Biochemist: The target is the tail tube GTA-gp10-like protein: MAIEEKPFPLDVNEARGEVALWVDDVPLVLAAEMGRLSAVSTRLQCKSLNDLFLRLSDVEAAATVAGIELLTVKGKPLEAITKLKLKHFGDCRVAFLAVLAHHFDGEDPGNVEAADKAA

The starting antibody Fv, numbered sequentially along its heavy (HC) and light (LC) chains, is: VH: QVQLQESGPGLVKPSETLSLTCTVSGGKFRYKVWSWIRQPPGKGLEWIGYIMGDIVTYYNPSLKSRVTISVDTAKNQFSLNLNSVTAADTAVYYCARIELITQPTGGTFEVLDVWGQGTPVTVSS VL: DIVMTQSPLSLPVTPGEPASMSCRSSQSLDSFGGNNRLDWYLQKPGQSPQLLIYLASNRASGVSDRFSGSGSGTNFTLKISRVEAEDVGVYYCMQTFFQPTTFGPGTKVDIK

Folding the sequences together gives this model.
Amino acid sequence: MAIEEKPFPLDVNEARGEVALWVDDVPLVLAAEMGRLSAVSTRLQCKSLNDLFLRLSDVEAAATVAGIELLTVKGKPLEAITKLKLKHFGDCRVAFLAVLAHHFDGEDPGNVEAADKAA
Amino acid sequence: QVQLQESGPGLVKPSETLSLTCTVSGGKFRYKVWSWIRQPPGKGLEWIGYIMGDIVTYYNPSLKSRVTISVDTAKNQFSLNLNSVTAADTAVYYCARIELITQPTGGTFEVLDVWGQGTPVTVSS
Amino acid sequence: DIVMTQSPLSLPVTPGEPASMSCRSSQSLDSFGGNNRLDWYLQKPGQSPQLLIYLASNRASGVSDRFSGSGSGTNFTLKISRVEAEDVGVYYCMQTFFQPTTFGPGTKVDIK
């Protein structure tokens, strides 16, 4: 018997740099809008943009929780955090890396305008 | 069609710094994920680390005290510096792109999808 | 670090016959949705490695359907349904479940 793939149940706007993430059975959509990155930086007391990016791209509990909570634009991030186990941190790391990469690739005027409106 | 080419000295003296450059052509350079991998003679592959956007770096813990990866966006190049080399650092060094892919089912994963040709480096004793 | 092992380390083959090799990880590579963060690379003699299989069972673009990957958790298999001369080389498995990314020691496929 083939295992049927689960479709992702939330709309993901890849043109705006949104990235899908599963934490256990909780679907989330992440975006690296500058306001959200600033909130993560403040929460983590980052010294620089480099510090923020390194902490989001590493397997660190405080940064992973902050990233899930503050970068989620769709889904239930607090539910995801209650289900978060060590085995999920790798998936989170890759999603954070992807959302950061997409943010810079998608810095045309349209993407910036959309990010400003997500507050 | 992205192409990567390693360059640098093929011979480095012990205790000195190994410096290699990877030139990227045929595709986007900024804010992609670029990596270095090495292969000692007759042995397997060892991942060294990566850089994204001249900001985000990760280095293999086995090497991190000696490794720096950096970017020159004006030249579409990224570089590897490995300090204090010994004979154990003799290897073929590869640069490669890490591609981040999201499946329609929502997972994101990494692959090393484009590799350079490799450049041999000998550390003379 | 996740330790990857491969068996056999040397696999002599006869063209036209099937071949099979295995990869084991020191911990589960199972990710969301049943995907496993295990990739296979082929390094042909004198060449750089090339991606063959990603997420345990998906062939990379341009890879012959003679190659198939399977497995989950800690145990993975790569099969070649009919070996051809150009399949000679070293096959590496690689995990991307946790940093640092690690490779297995390789299975060297040679013609008998």
């Amino acid at each position: 018997m083939a295992i049927e793939e689960k479709p992702f149940p939330l709309d993901v706007n890849e043109a705006r740099g949104e990235v899908a993430l599963w934490v256990d059975d909780v679907p989330l959509v992440l975006a690296a809008e500058m306001g959200r990155l600033s909130a993560v930086s403040t929460r983590l007391q980052c010294k620089s943009l480099n510090d923020l990016f390194l902490r989001l791209s590493d397997v660190e509990a405080a940064a992973t929780v902050a990233g899930i909570e503050l970068l989620t634009v769709k889904g239930k991030p607090l539910e995801a955090i209650t289900k978060l186990k060590l085995k999920h941190f790798g998936d989170c790391r890759v999603a954070f890396l992807a959302v950061l990469a997409h943010h810079f690739d998608g810095e045309d005027p349209g993407n910036v305008e959309a990010a400003d409106k997500a507050a | 069609q992205v192409q990567l080419q390693e360059s640098g000295p093929g011979l480095v003296k012990p205790s000195e710094t190994l410096s290699l450059t990877c030139t990227v052509s045929g595709g986007k350079f900024r804010y992609k994920v670029w990596s270095w991998i090495r292969q000692p003679p007759g042995k397997g592959l060892e991942w060294i680390g990566y850089i994204m956007g001249d900001i985000v770096t990760y280095y293999n813990p086995s090497l991190k005290s000696r490794v720096t990866i950096s970017v020159d966006t004006a030249k579409n190049q990224f570089s590897l510096n490995l300090n204090s080399v010994t004979a154990a650092d003799t290897a073929v060094y590869y640069c490669a792109r890490i591609e981040l892919i999201t499946q329609p089912t929502g997972g994101t994963f990494e692959v090393l999808d484009v590799w350079g040709q490799g450049t041999p480096v000998t550390v003379s004793s | 670090d996740i330790v990857m092992t491969q068996s056999p380390l040397s696999l002599p083959v006869t063209p036209g016959e099937p071949a099979s090799m295995s990869c084991r990880s020191s911990q589960s590579l199972d990710s969301f949705g049943g995907n496993n963060r295990l990739d296979w690379y082929l390094q042909k003699p004198g060449q750089s490695p090339q991606l063959l299989i990603y997420l345990a069972s998906n062939r990379a673009s341009g890879v012959s359907d003679r190659f198939s990957g399977s497995g989950s958790g800690t145990n993975f298999t790569l099969k070649i349904s009919r070996v051809e001369a150009e399949d000679v080389g070293v096959y590496y498995c690689m995990q991307t479940f946790f940093q640092p990314t690690t490779f297995g020691p390789g299975t060297k496929v040679d013609i008998k």

Structural biologist: All the structures and binding outcomes here are computed predictions, not measurements.

Biochemist: Is HC Y50V + HC E110D + LC F32W likely to strengthen binding?

Structural biologist: No, it is predicted to weaken it greatly. Originally, HC Y50 lies against target L97, LC F32 against target W22, and HC E110 forms a salt bridge with target R93. The shorter valine and aspartate may not reach their partners, but the variant cannot be placed reliably, so that is inference.

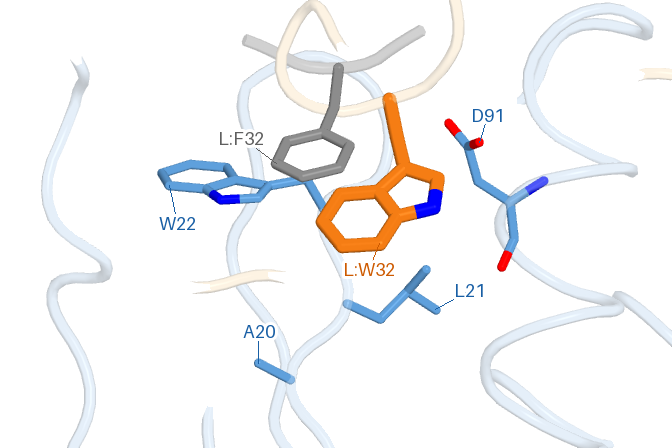
LC F32W laid onto the earlier pose near target W22 and D91, with the old side chain gray, the new orange and the target blue. Each close-up shows one of several predicted models, with close polar atoms joined by dashes; the text goes by what most predictions agree on, which may be fewer bonds.

Biochemist: Should I prioritize HC G106N + LC F98I when choosing which binders to make?

Structural biologist: No, predicted binding falls sharply. HC G106 grazes target F8 and A20 through W22, while LC F98 brushes target L86, K87 and G90. Glycine may allow a close approach that asparagine obstructs, though no trustworthy pose emerges to show it.

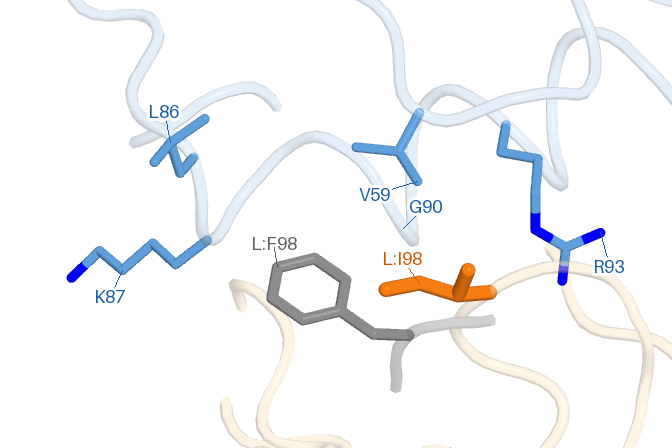
LC F98I near target L86, K87 and G90.

Biochemist: HC T108V + LC Q99L: keep or toss, binding-wise?

Structural biologist: Keep; predicted binding improves, and this becomes the baseline. HC V108 retains threonine's contact with target V94 and adds A98. Swapping a hydroxyl for a methyl plausibly suits that nonpolar helix face. LC L99 rests on target R93 as the glutamine did, and either change could contribute.

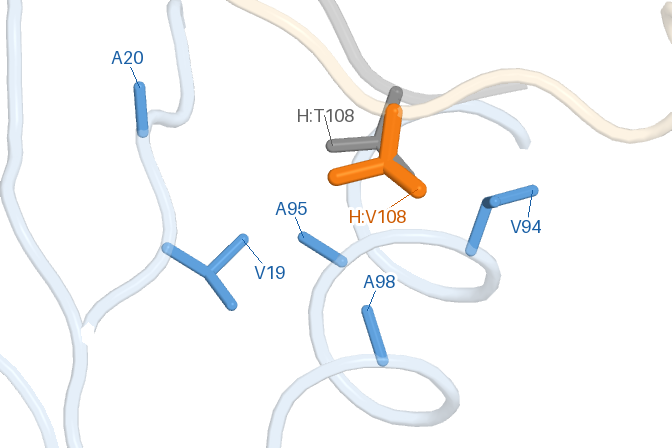
HC T108V beside target V94, A95 and A98.

Biochemist: How would you describe the impact of HC R30P + HC G53F + LC F97N?

Structural biologist: Strongly negative, by prediction. Neither HC position had a lasting target contact, and LC F97 only skimmed target K87 and G90. Adding proline or replacing glycine could distort the loops, but without a dependable pose the cause stays open.

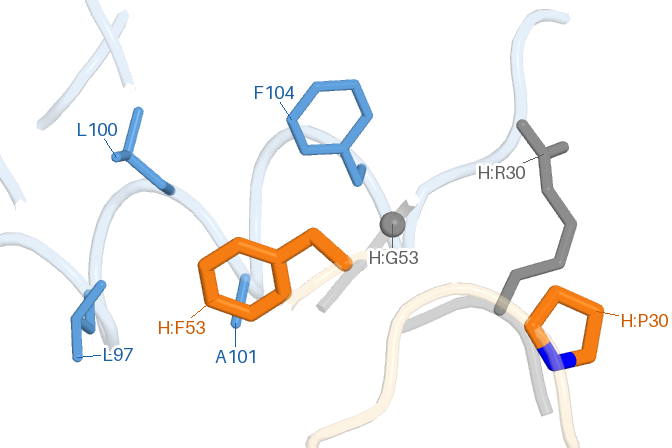
HC G53F and HC R30P with target L97, L100, A101 and F104.

Biochemist: Is HC Y31I + LC G34A likely to strengthen binding?

Structural biologist: No, it is expected to be neutral, so the baseline stays. HC I31 meets target D105 where tyrosine met F104, and LC A34 remains peripheral, near target I3. The pose shifts: HC I55 trades target N50 and F53 for L49, and HC R30 pairs with target E107. Gains and losses may cancel.

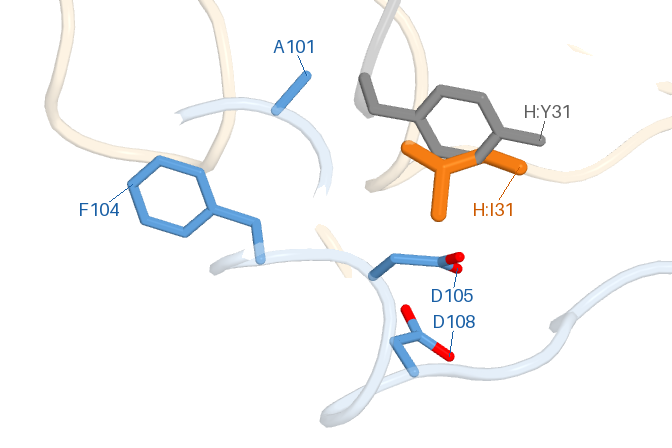
HC Y31I near target F104 and D105.

Biochemist: Should I prioritize HC G107D + HC F109Y + LC G33S?

Structural biologist: No, modelled binding drops a long way. HC D107 and LC S33 lose the glycines' faint contacts with target A20 and E5, respectively, while HC Y109 still only grazes target V94. The binder moves, pulling HC I55 off target N50 and F53, and HC V108 off target A98. Lost nonpolar packing may explain the drop.

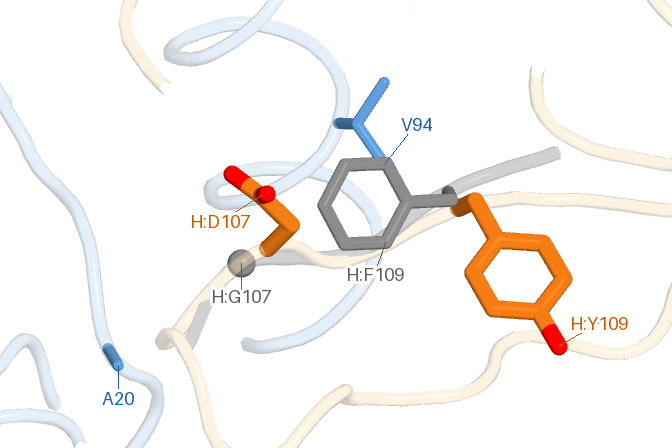
HC G107D and HC F109Y with target A20 and V94.

Biochemist: Keep or toss HC Y31W + LC G33M + LC L99Y?

Structural biologist: Toss; predicted binding is much worse. Yet HC W31 adds target F53 to F104, LC M33 reaches target W22, and LC Y99 gains a hydrogen bond to target R93. Meanwhile HC M52 loses target L100, and LC F32 loses target D24 and D25. The combined bulk may displace neighbours, but no single change can be blamed.

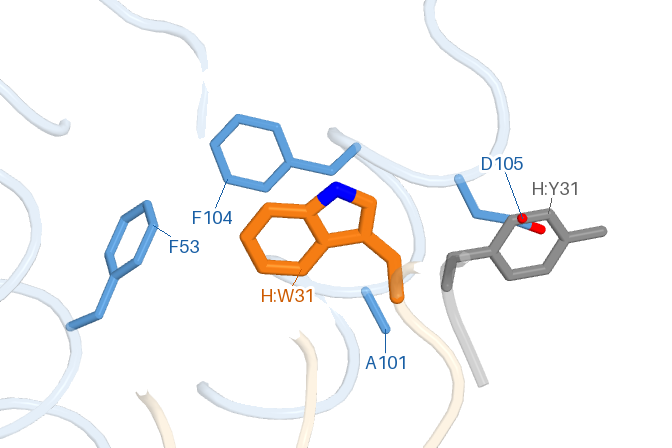
HC Y31W with target F53, F104 and D105.

Biochemist: What is the impact of HC L100F + HC P104D?

Structural biologist: Negative, in the prediction. HC F100 keeps target L97 and A98 and adds V94, while HC D104 preserves the backbone hydrogen bond with target F8. However, LC F32 again loses target D24 and D25. Aspartate might also be unwelcome near target E5, though the contacts don't establish that.

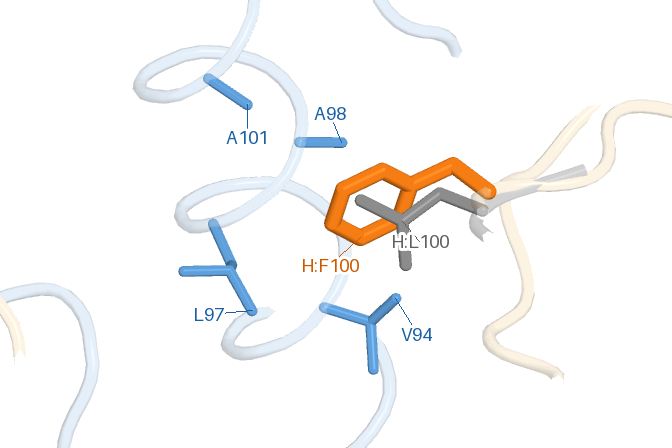
HC L100F beside target V94, L97 and A98.

Biochemist: Is HC L100F + LC R37S likely to strengthen binding?

Structural biologist: No, it is predicted to weaken it severely, leaving no credible pose. Serine cannot reproduce the salt bridge from LC R37 to target D91. Since this fares worse than the other HC L100F pairing, I suspect that bridge matters, although neither change is tried alone.

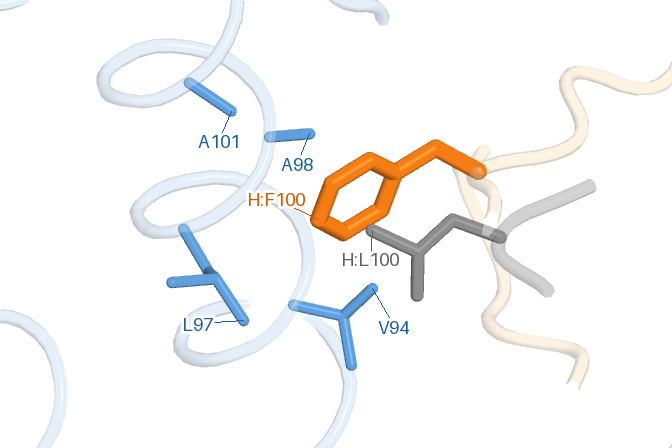
HC L100F with target V94, L97, A98 and A101.

Biochemist: Should I prioritize HC T102Q + HC P104W?

Structural biologist: Yes; predicted binding rises, and both join the baseline. HC T102 hydrogen-bonded to target E14. The longer glutamine lies against target E14 and V19 and hydrogen-bonds to the backbone of E18 and A20. HC W104 keeps the backbone bond with target F8 and spreads its broad ring over E5, K6 and P7. Together they appear to grip this stretch more fully.

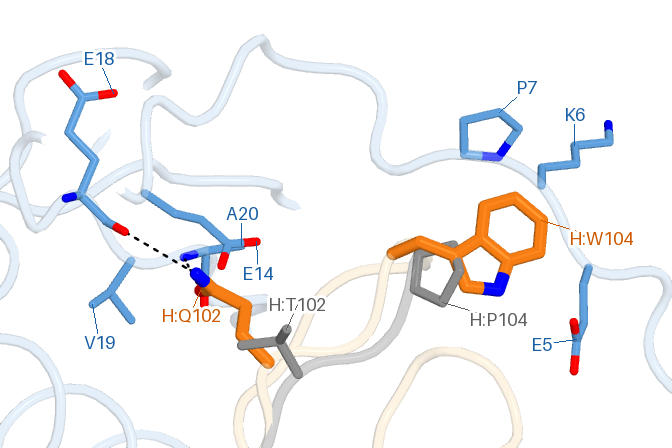
HC T102Q and HC P104W among target E5, K6, P7, E14 and E18 through A20.

Biochemist: HC Y31S + LC F32S + LC G33M: keep or toss?

Structural biologist: Keep; computed binding improves, making this the baseline. HC S31 touches target F104 and D105, where tyrosine had come to touch only D105. LC S32 retains target W22 and D24 and adds a hydrogen bond to the D24 backbone. LC M33 covers target W22 and D25, which glycine did not. This methionine appeared in an earlier losing trial, so perhaps it needs a smaller neighbour. Elsewhere, HC K28 gains a salt bridge to target D105, while HC Y50 leaves target L97.

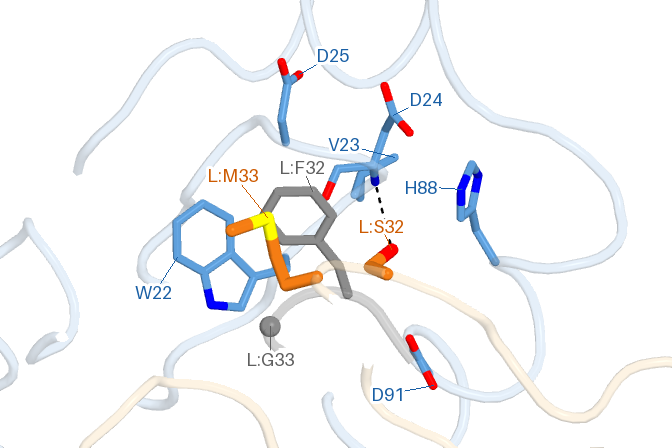
LC F32S and LC G33M beside target W22, D24 and D25.

Biochemist: How would you describe the impact of HC K28V + HC R30W + HC V56H?

Structural biologist: Negligible, as predicted, so the baseline holds. HC V28 gives up the bridge to target D105, and HC W30 keeps target F104 while exchanging D108 for D105. HC H56 stays on target F53, adding L54 and hydrogen bonds to N50 and S57. Those may offset the lost charge pair.

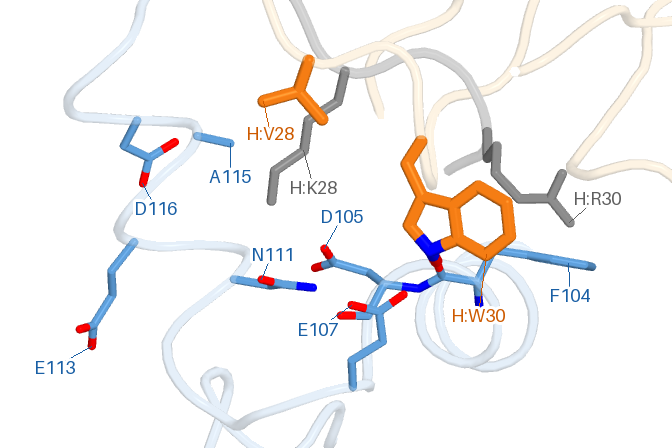
HC R30W and HC K28V near target F104, D105 and E107.

Biochemist: Is HC K28R + HC G106L likely to strengthen binding?

Structural biologist: No, it is expected to weaken it. HC R28 preserves the bridge to target D105 and also touches D108. HC L106 brushes only target W22, losing glycine's light contacts with F8 and A20, and HC V108 slips from target A98 toward V19 and A95. Both trials replacing HC G106 fare poorly, suggesting the loop prefers glycine, though each includes another change.

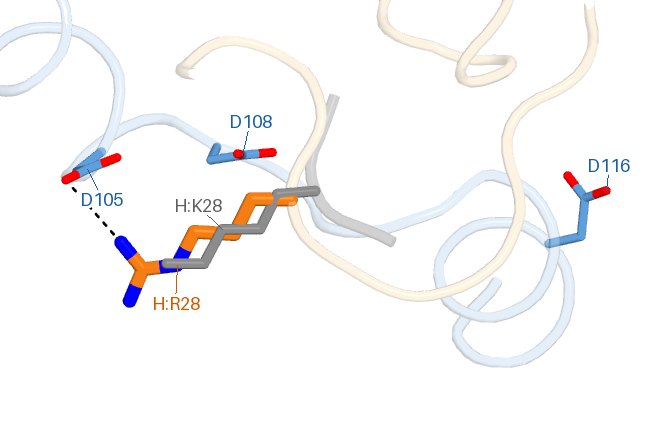
HC K28R with target D105, D108 and D116.

Biochemist: Should I prioritize HC S31D + LC F98Y?

Structural biologist: No particular reason; predicted binding is about unchanged, and the baseline stays. HC D31 loses target F104 and puts a negative charge beside target D105. LC Y98 exchanges contact with target G90 for a hydrogen bond to the L86 backbone, possibly compensating.

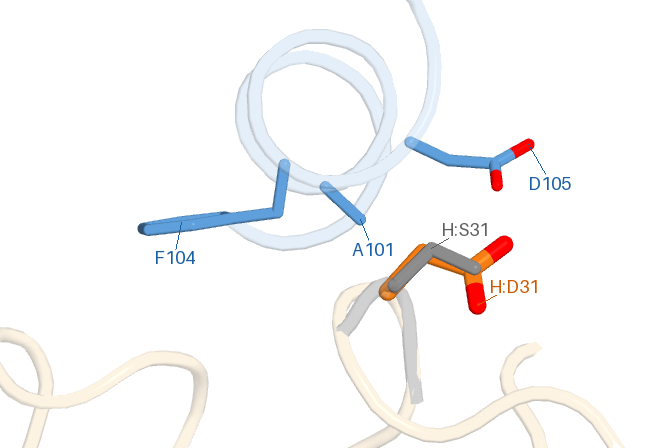
HC S31D near target A101, F104 and D105.

Biochemist: Which design comes out best overall?

Structural biologist: The one carrying HC Y31S + HC T102Q + HC P104W + HC T108V + LC F32S + LC G33M + LC Q99L. It has a confidently modelled interface and is predicted to bind far better than the start: VH: QVQLQESGPGLVKPSETLSLTCTVSGGKFRSKVWSWIRQPPGKGLEWIGYIMGDIVTYYNPSLKSRVTISVDTAKNQFSLNLNSVTAADTAVYYCARIELIQQWTGGVFEVLDVWGQGTPVTVSS VL: DIVMTQSPLSLPVTPGEPASMSCRSSQSLDSSMGNNRLDWYLQKPGQSPQLLIYLASNRASGVSDRFSGSGSGTNFTLKISRVEAEDVGVYYCMQTFFLPTTFGPGTKVDIK

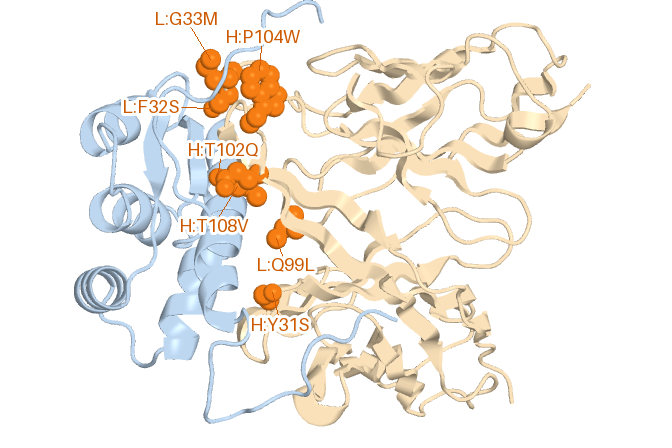
The whole final complex, target pale blue and binder pale orange, with side chains that differ from the start as orange spheres.

Biochemist: What does this target want from a binder?

Structural biologist: The predictions favor nonpolar side chains against its helices: HC M52, HC L100 and HC V108 along target V94 through F104, and HC I55 at target F53. Complementary charges border that patch, with HC E110 at target R93, LC R37 at target D91 and the seemingly more dispensable HC K28 at target D105.

Toward the target's N-terminus, they favor a long hydrogen-bonding side chain at HC 102, a broad aromatic at HC 104, and a small polar LC 32 beside methionine at LC 33, around target W22. These preferences come from grouped changes, so individual credit is uncertain.

They disfavor combinations that replace HC G106 or HC G107, enlarge HC L100, or shorten the partners of target R93 and D91. Extra bulk also deserves caution wherever its new contacts come at the expense of a neighbour's packing.